# Reading a minibinder's interface with an AHSA1-like domain

The starting design is a helical minibinder of 81 residues. It lies against an Activator of Hsp90 ATPase AHSA1-like N-terminal domain-containing protein from Anaeramoeba flamelloides.

Target sequence, possibly a single domain: MSKWNVGNFHWEEINLNKWAKERLEELITNDDLAFGDFEAGKMMLESVEVSGDAYINVRRGKRIPGWELTIQIKIKGHITGSEESIKKKYSCGLKFRNVAEGEEEHEYIVTHSCDKKFEQVPGFLQKKVVPKVLEQIRILIKEIREK

Starting binder: NRKAEDQAFMRELFAELEGMDRAQQLARILELMREFGMSEVKIQRFRAEFEAAPEEDREEAVFIGIHIVKIARRRYQARQQ

Here is the predicted structure of the unmutated complex.
Amino acid sequence: MSKWNVGNFHWEEINLNKWAKERLEELITNDDLAFGDFEAGKMMLESVEVSGDAYINVRRGKRIPGWELTIQIKIKGHITGSEESIKKKYSCGLKFRNVAEGEEEHEYIVTHSCDKKFEQVPGFLQKKVVPKVLEQIRILIKEIREK
Amino acid sequence: NRKAEDQAFMRELFAELEGMDRAQQLARILELMREFGMSEVKIQRFRAEFEAAPEEDREEAVFIGIHIVKIARRRYQARQQ
Repeated sequence: MSKWNVGNFHWEEINLNKWAKERLEELITNDDLAFGDFEAGKMMLESVEVSGDAYINVRRGKRIPGWELTIQIKIKGHITGSEESIKKKYSCGLKFRNVAEGEEEHEYIVTHSCDKKFEQVPGFLQKKVVPKVLEQIRILIKEIREK
Repeated sequence: NRKAEDQAFMRELFAELEGMDRAQQLARILELMREFGMSEVKIQRFRAEFEAAPEEDREEAVFIGIHIVKIARRRYQARQQ
């Protein structure tokens, strides 16, 4: 009979929600290289919202981290039209779901919401912004595991 | 509330698994993962990690499995609404 099966011991949960949300928002905000000028115009970070849960379960000195997060990024900017004096403003969103223990990075659900008339924006998001956000998520997960 | 329900589920599952040997624990966790609609790729990835864990880490591997099952259950329940 394994000692870990003794039912008299409870596990404790250390809530990491506030830390994880603030830390990931900080990581994404400080990565300004993912945003800025691109050929068709400008892209700027408007906000980062992180929701969900992050925690550590503790039992008999063993620490077992877990997480399930949703990241919502709001983006704004402008596109320079065919007439150089005219700039068309846009707002769009980028959302990461299934950022959770047991999921590999390619299994995250990444979606965007952009007005279809701004065709260049989704391509820039996918090629430049998404990889940078994934880098920050990897850093956060490493930090959760080291707590 | 949701947090209390999740904690109750995890405690009940841990209590159920406490009375099982290693092979039974794995089989039960995988059964629940399938019941709650996890893909076979993810299920077999957990199996491999569980089977690779040394005996001293078995309790940790069980807790990881319980957490994954909890997430899968919540997603399953959301689809039923």

The binder's first helix rests against the target's Trp4 and Trp11, its third reaches the acidic Glu103, Glu104 and Glu107, and its fourth runs across the target's Tyr55, Ile64 and Glu68.

All structures and effects on binding here are computed, not measured. Each mutant is compared with the parent sequence, the best design so far, and every mutation is in the binder.

## Lys42 to Gln

Does the Lys42 to Gln mutant bind the target more tightly than the parent sequence?

Prediction: No; binding is weaker. Lys42 lies against the target's Glu103 and Glu107, forming a salt bridge with Glu103. The mutant cannot be placed reliably, perhaps because neutral glutamine gives up that attraction.

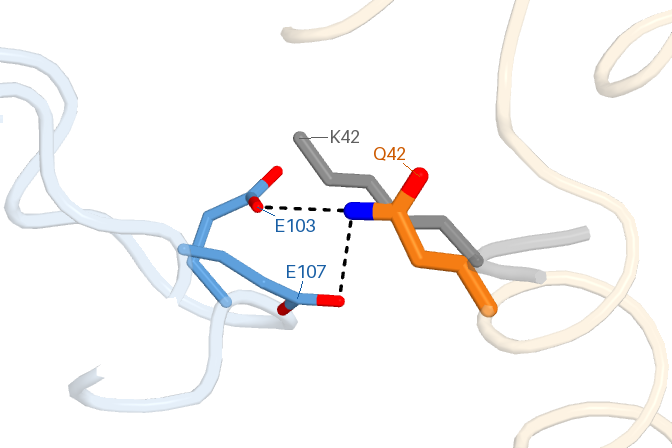
Lys42 to Gln near target Glu103 and Glu107, with the old side chain gray, the new one orange and target residues blue. These views use one predicted model apiece and draw its polar contacts as dashes; the description keeps to bonds found in a majority of the models.

## Glu60 to Asp

Is the interaction likely to be reinforced by Glu60 to Asp?

Prediction: No, likely undermined. The shorter acid trades contact with the target's Ile64 for salt bridges to its Arg59 and Lys62. However, the binder shifts, its Phe14 leaving target Trp11 and its Arg45 losing a hydrogen bond to target Gly102. These losses may outweigh the new bridges.

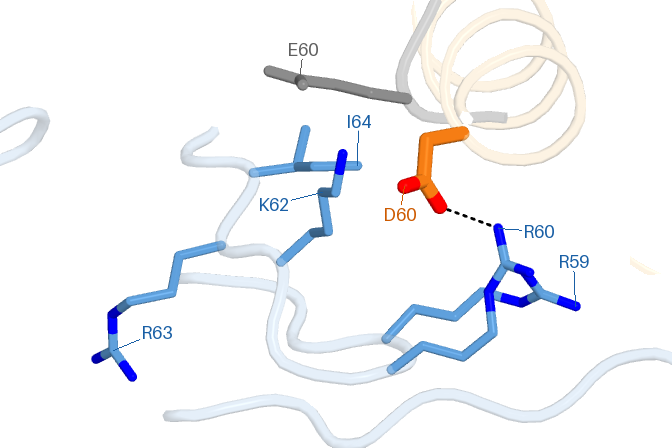
Glu60 to Asp near target Arg59, Lys62 and Ile64.

## Glu59 to Asp and Glu60 to Lys

Is Glu59 to Asp, together with Glu60 to Lys, favorable or unfavorable for binding?

Prediction: Favorable. Asp59 keeps the bridge to target Arg59 and adds one to Arg60, while Lys60 touches target Ile64 as glutamate did. Contacts with target Trp4 fall away. This mutant alone cannot divide the credit, and both mutations enter the parent sequence.

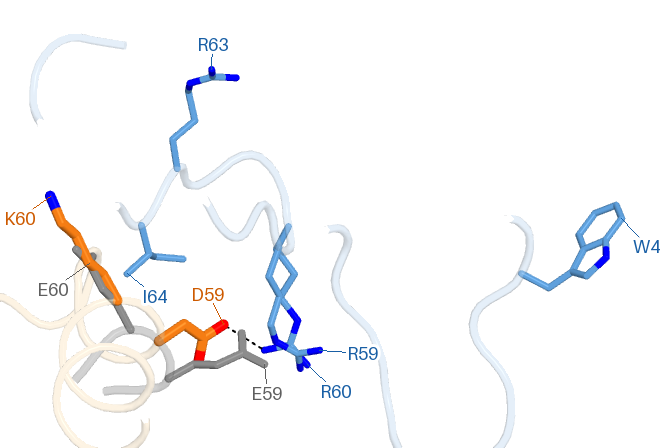
Glu59 to Asp and Glu60 to Lys near target Trp4, Arg59, Arg60 and Ile64.

## Lys70 to Arg

After Lys70 to Arg, does the binder hold the target more or less avidly?

Prediction: More avidly, it seems. Lysine hydrogen-bonds to target Tyr55. Arginine, with its longer reach and flat charged tip, lies against that residue and bridges to target Glu13. The binder's Arg74 also gains a bridge to target Asp53. Arg70 is carried forward.

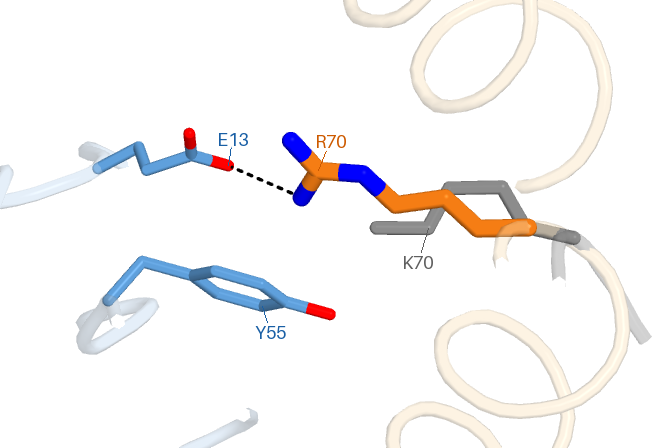
Lys70 to Arg near target Glu13 and Tyr55.

## Arg70 to Tyr

Does Arg70 to Tyr tend to improve or spoil binding?

Prediction: It tends to spoil it badly. Tyrosine finds no lasting partner, and the links to target Glu13 and Tyr55 vanish, along with binder Arg74's bridge to target Asp53. An aromatic ring apparently cannot replace the charged group.

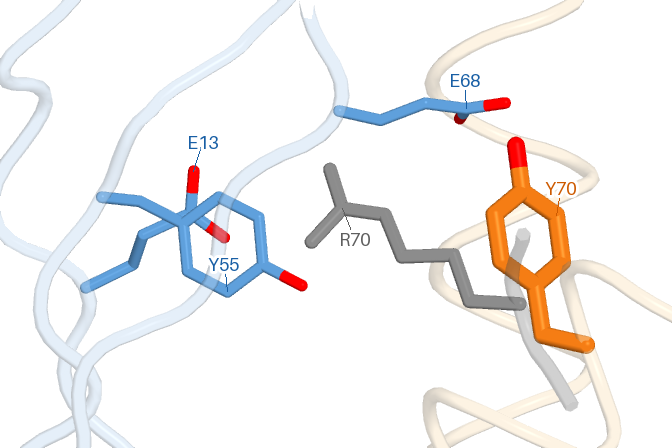
Arg70 to Tyr near target Glu13, Tyr55 and Glu68.

## Glu18 to Leu

Does the Glu18 to Leu mutant bind more tightly than the parent sequence?

Prediction: No, binding is essentially unchanged. A salt bridge to target Arg59 gives way to packing against the target's Asn8 and Phe9, plausibly an even trade. The parent sequence keeps Glu18.

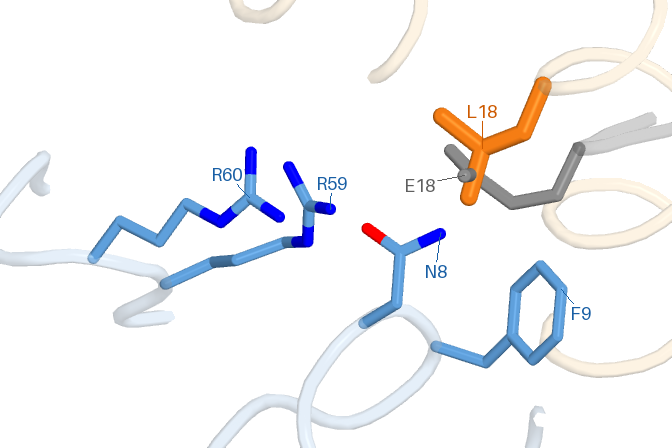
Glu18 to Leu near target Asn8, Phe9 and Arg59.

## Glu56 to Gln and Ile71 to Ser

Are Glu56 to Gln and Ile71 to Ser likely to reinforce the interaction?

Prediction: No, it is likely left as is. Position 56 goes from grazing target Lys62 to making a backbone hydrogen bond with it. The smaller Ser71 still meets target Glu68 but no longer Ala100. The effects may be small or may cancel, and neither mutation is kept.

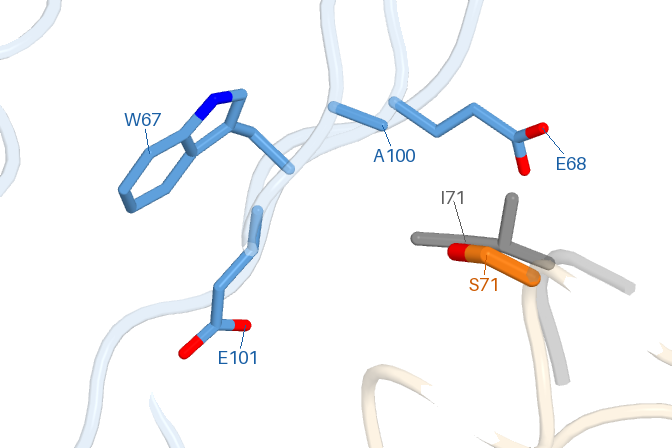
Ile71 to Ser near target Glu68 and Ala100.

## Arg45 to Lys

Is Arg45 to Lys favorable or unfavorable for binding?

Prediction: Unfavorable. Arginine bridges the target's Glu104 and Glu107 and hydrogen-bonds to its Gly102 backbone. Lysine retains only the Glu104 bridge. The charge is the same, so arginine's broad hydrogen-bonding tip probably makes the difference.

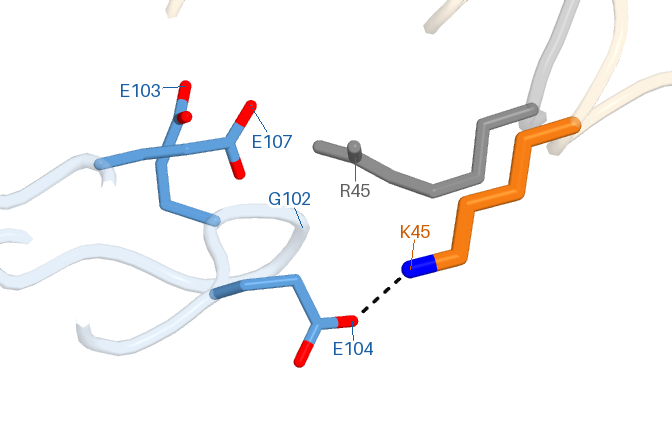
Arg45 to Lys near target Gly102, Glu104 and Glu107.

## Ile64 to Leu and Arg70 to Gln

After Ile64 to Leu and Arg70 to Gln, does the design bind more or less avidly?

Prediction: Far less avidly, it seems. Leu64 makes fuller contact with target Glu101, but Gln70 loses hold of target Glu13 and Tyr55. The Tyr70 mutant makes the missing arginine the likelier cause, although these two mutations are not separated.

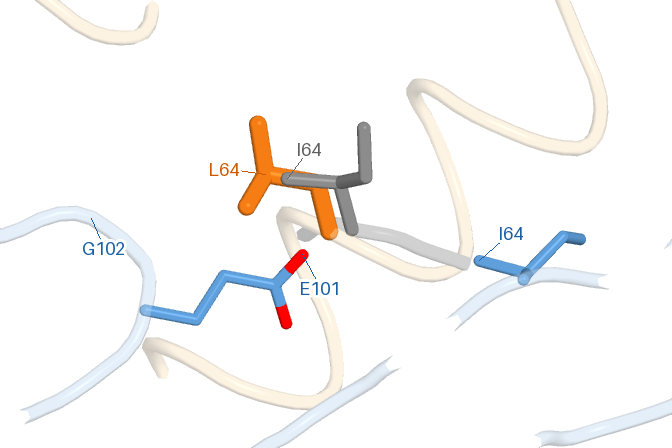
Binder Ile64 to Leu near target Ile64, Glu101 and Gly102.

## Lys60 to Glu

Does Lys60 to Glu tend to improve or spoil binding?

Prediction: It tends to spoil it severely. Lys60 rests on target Ile64, whereas the mutant has no dependable placement. Lysine therefore matters in this background, which includes Asp59 and Arg70. Both acids fare poorly here, suggesting a charge effect that the local contacts do not explain.

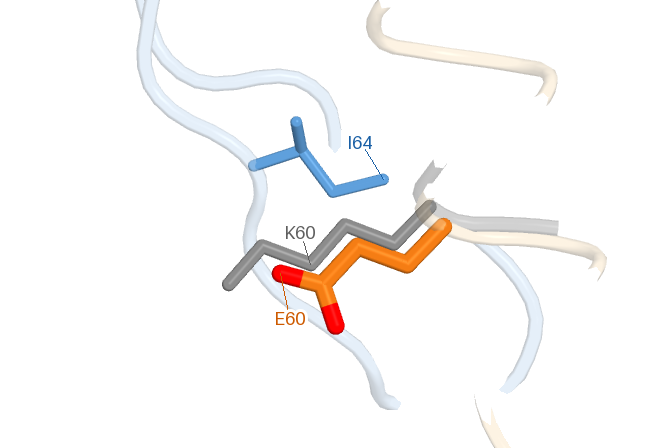
Lys60 to Glu near target Ile64.

## Ile68 to Asn

Does the Ile68 to Asn mutant bind more tightly than the parent sequence?

Prediction: No; binding is much weaker. Isoleucine sits against target Gly102, where the lack of a side chain allows a close approach. Polar asparagine only skims this loop, and binder Arg45 loses its hydrogen bond there. The nonpolar contact may steady its polar neighbors.

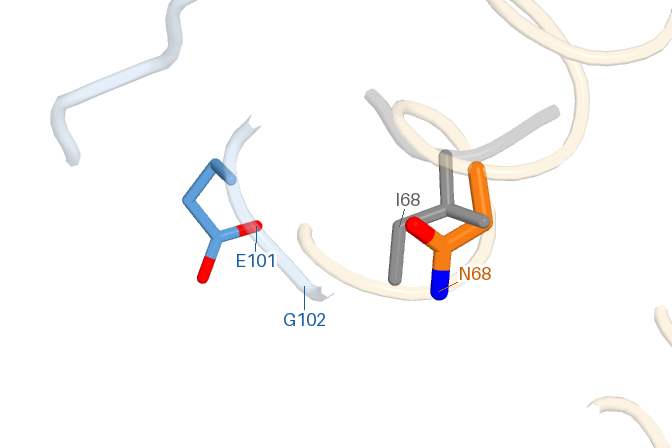
Ile68 to Asn near target Glu101 and Gly102.

## Ile64 to Lys

Is the interaction likely to be reinforced by Ile64 to Lys?

Prediction: Yes, likely reinforced. The isoleucine only brushes the target's Ile64 and Glu101. Lysine settles against Glu101, and its charge may suit that acidic loop, although no salt bridge appears. Elsewhere, binder Phe14 gains contact with target Asn57 and Ile64, while binder Lys60 loses its contact. Lys64 joins the parent sequence.

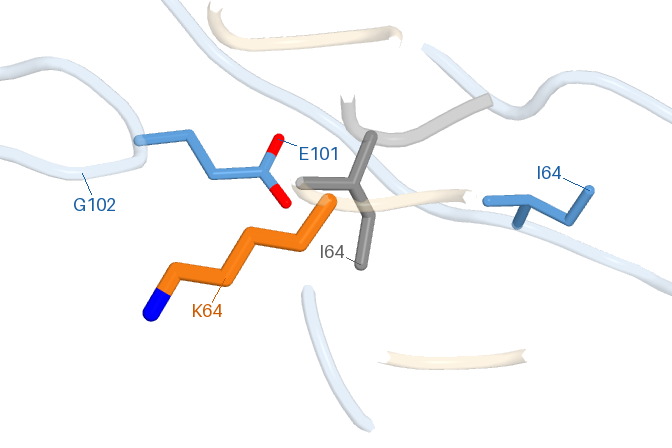
Binder Ile64 to Lys near target Ile64, Glu101 and Gly102.

## His67 to Arg

Is His67 to Arg favorable or unfavorable for binding?

Prediction: Unfavorable. Histidine hydrogen-bonds to the target's Asn57, Glu101 and Pro65 backbone. Arginine keeps these partners and forms a salt bridge with Glu101, but binder Gln7 and Phe14 lose contacts. The longer side chain may disturb how the first helix sits.

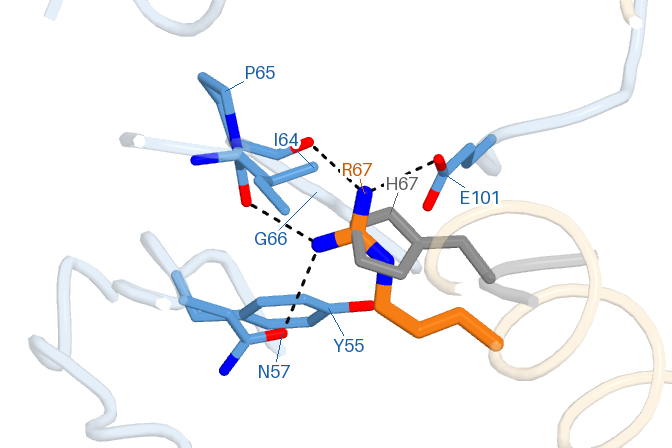
His67 to Arg near target Tyr55, Asn57, Pro65 and Glu101.

## Gln7 to Met

After Gln7 to Met, does the binder hold the target more or less avidly?

Prediction: Less avidly, it seems. Methionine keeps contact with target Trp11 and also meets Glu13, an acid poorly served by a nonpolar neighbor. Binder Phe14 parts from target Asn57 and Ile64, which may add to the cost.

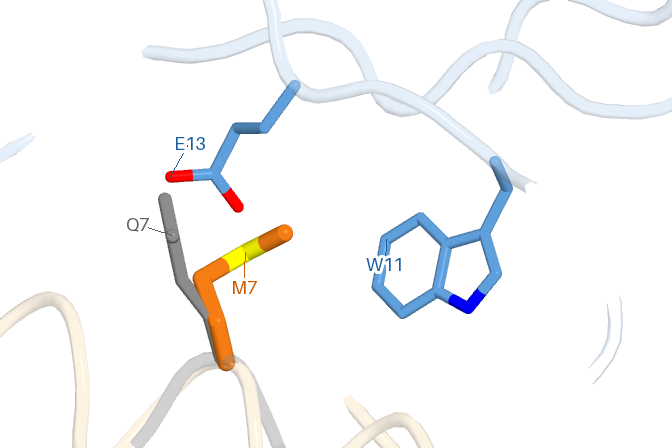
Gln7 to Met near target Trp11 and Glu13.

## Lys42 to Asn

Does Lys42 to Asn tend to improve or spoil binding?

Prediction: It tends to spoil it greatly. Short, neutral asparagine cannot reproduce lysine's salt bridge to target Glu103, and the binder's placement becomes uncertain. Together with the glutamine mutant, this suggests a need for positive charge here.

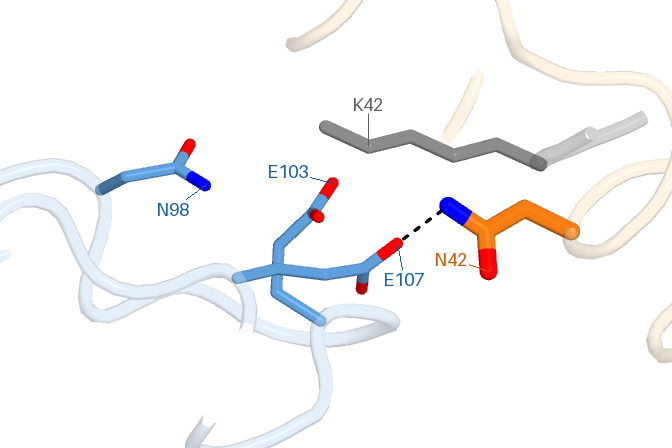
Lys42 to Asn near target Asn98, Glu103 and Glu107.

## Glu18 to Asp

Does the Glu18 to Asp mutant bind more tightly than the parent sequence?

Prediction: No, binding is essentially unchanged. Either acid bridges to the target's Arg59 and Arg60, whose flexible side chains may absorb the difference in length. Glu18 stays.

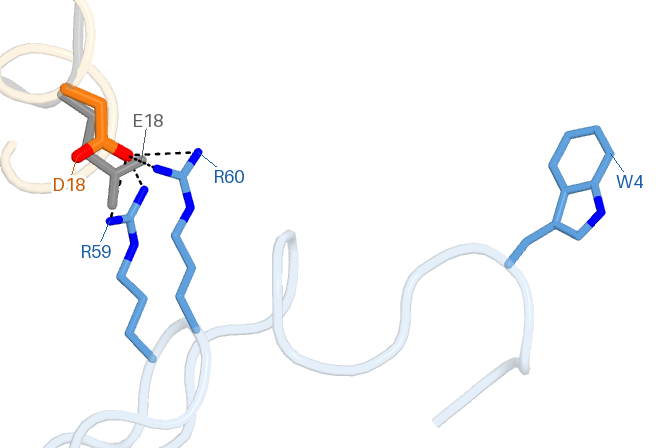
Glu18 to Asp near target Arg59 and Arg60.

## Arg75 to Tyr

Is the interaction likely to be reinforced by Arg75 to Tyr?

Prediction: No, likely undermined. Arginine bridges the target's Glu68 and Glu103 and hydrogen-bonds to its Asn98. Tyrosine offers hydrogen bonds to Glu68 and Asn98, which apparently do not repay the lost charge pairing.

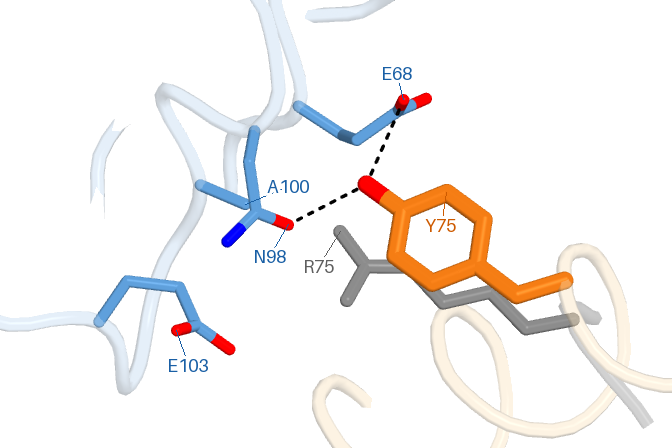
Arg75 to Tyr near target Glu68, Asn98 and Glu103.

## Lys60 to Glu and Arg70 to Lys

Is Lys60 to Glu, combined with Arg70 to Lys, favorable or unfavorable for binding?

Prediction: Strongly unfavorable. The binder shifts, and Glu60 touches target Ile64 where Lys60 has no lasting partner. Lys70 hydrogen-bonds to target Tyr55 but lacks the bridge to Glu13. Earlier single mutants suggest that both reversals contribute.

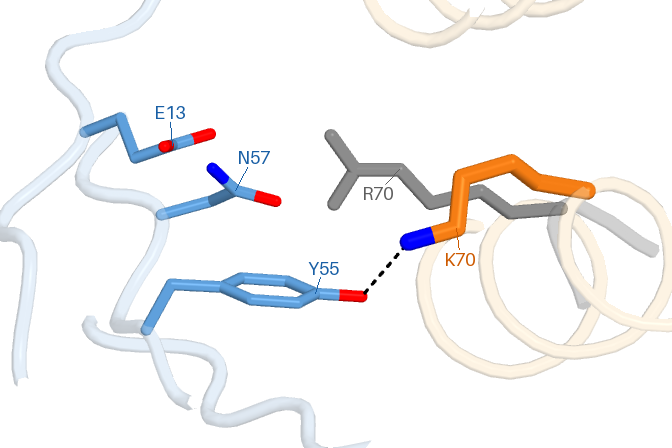
Arg70 to Lys near target Glu13, Tyr55 and Asn57.

## What this target wants

The best design carries Glu59 to Asp, Glu60 to Lys, Ile64 to Lys and Lys70 to Arg. It has a confidently modeled interface and is predicted to bind far better than the start.

Final binder: NRKAEDQAFMRELFAELEGMDRAQQLARILELMREFGMSEVKIQRFRAEFEAAPEEDRDKAVFKGIHIVRIARRRYQARQQ

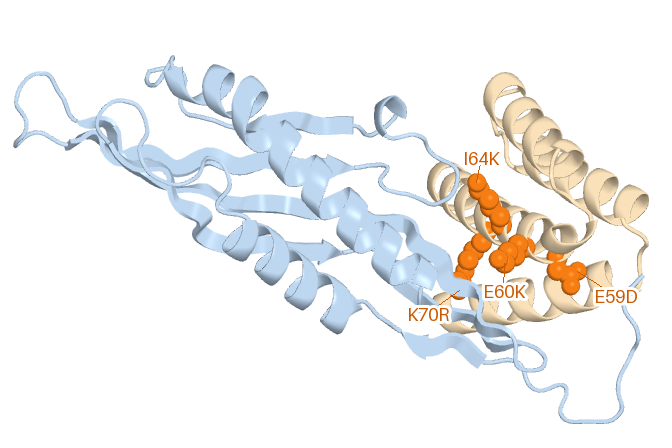
The final complex, with the target pale blue, the binder pale orange and side chains that differ from the start as orange spheres.

The predictions favor positive side chains facing the target's acids: Lys42 at Glu103, Arg45 at Glu104 and Glu107, Lys64 at Glu101, Arg70 at Glu13, and Arg75 at Glu68 and Glu103. Shape appears to count too, since arginine outperforms lysine at binder positions 45 and 70. Lysine is preferred at 60, for less clear reasons.

They also favor nonpolar Ile68 against target Gly102, compact His67 beside target Tyr55 and Asn57, and Gln7 by target Trp11. The binder's Met10, Arg11, Phe14 and Arg74 line the interface but are untested, while position 18 tolerates either acid or leucine.

The changes to avoid, according to the predictions, are neutral replacements at binder positions 42, 70 and 75, an acid at 60, asparagine at 68, arginine at 67 and methionine at 7. Even a new salt bridge can be a poor bargain when contacts elsewhere are lost.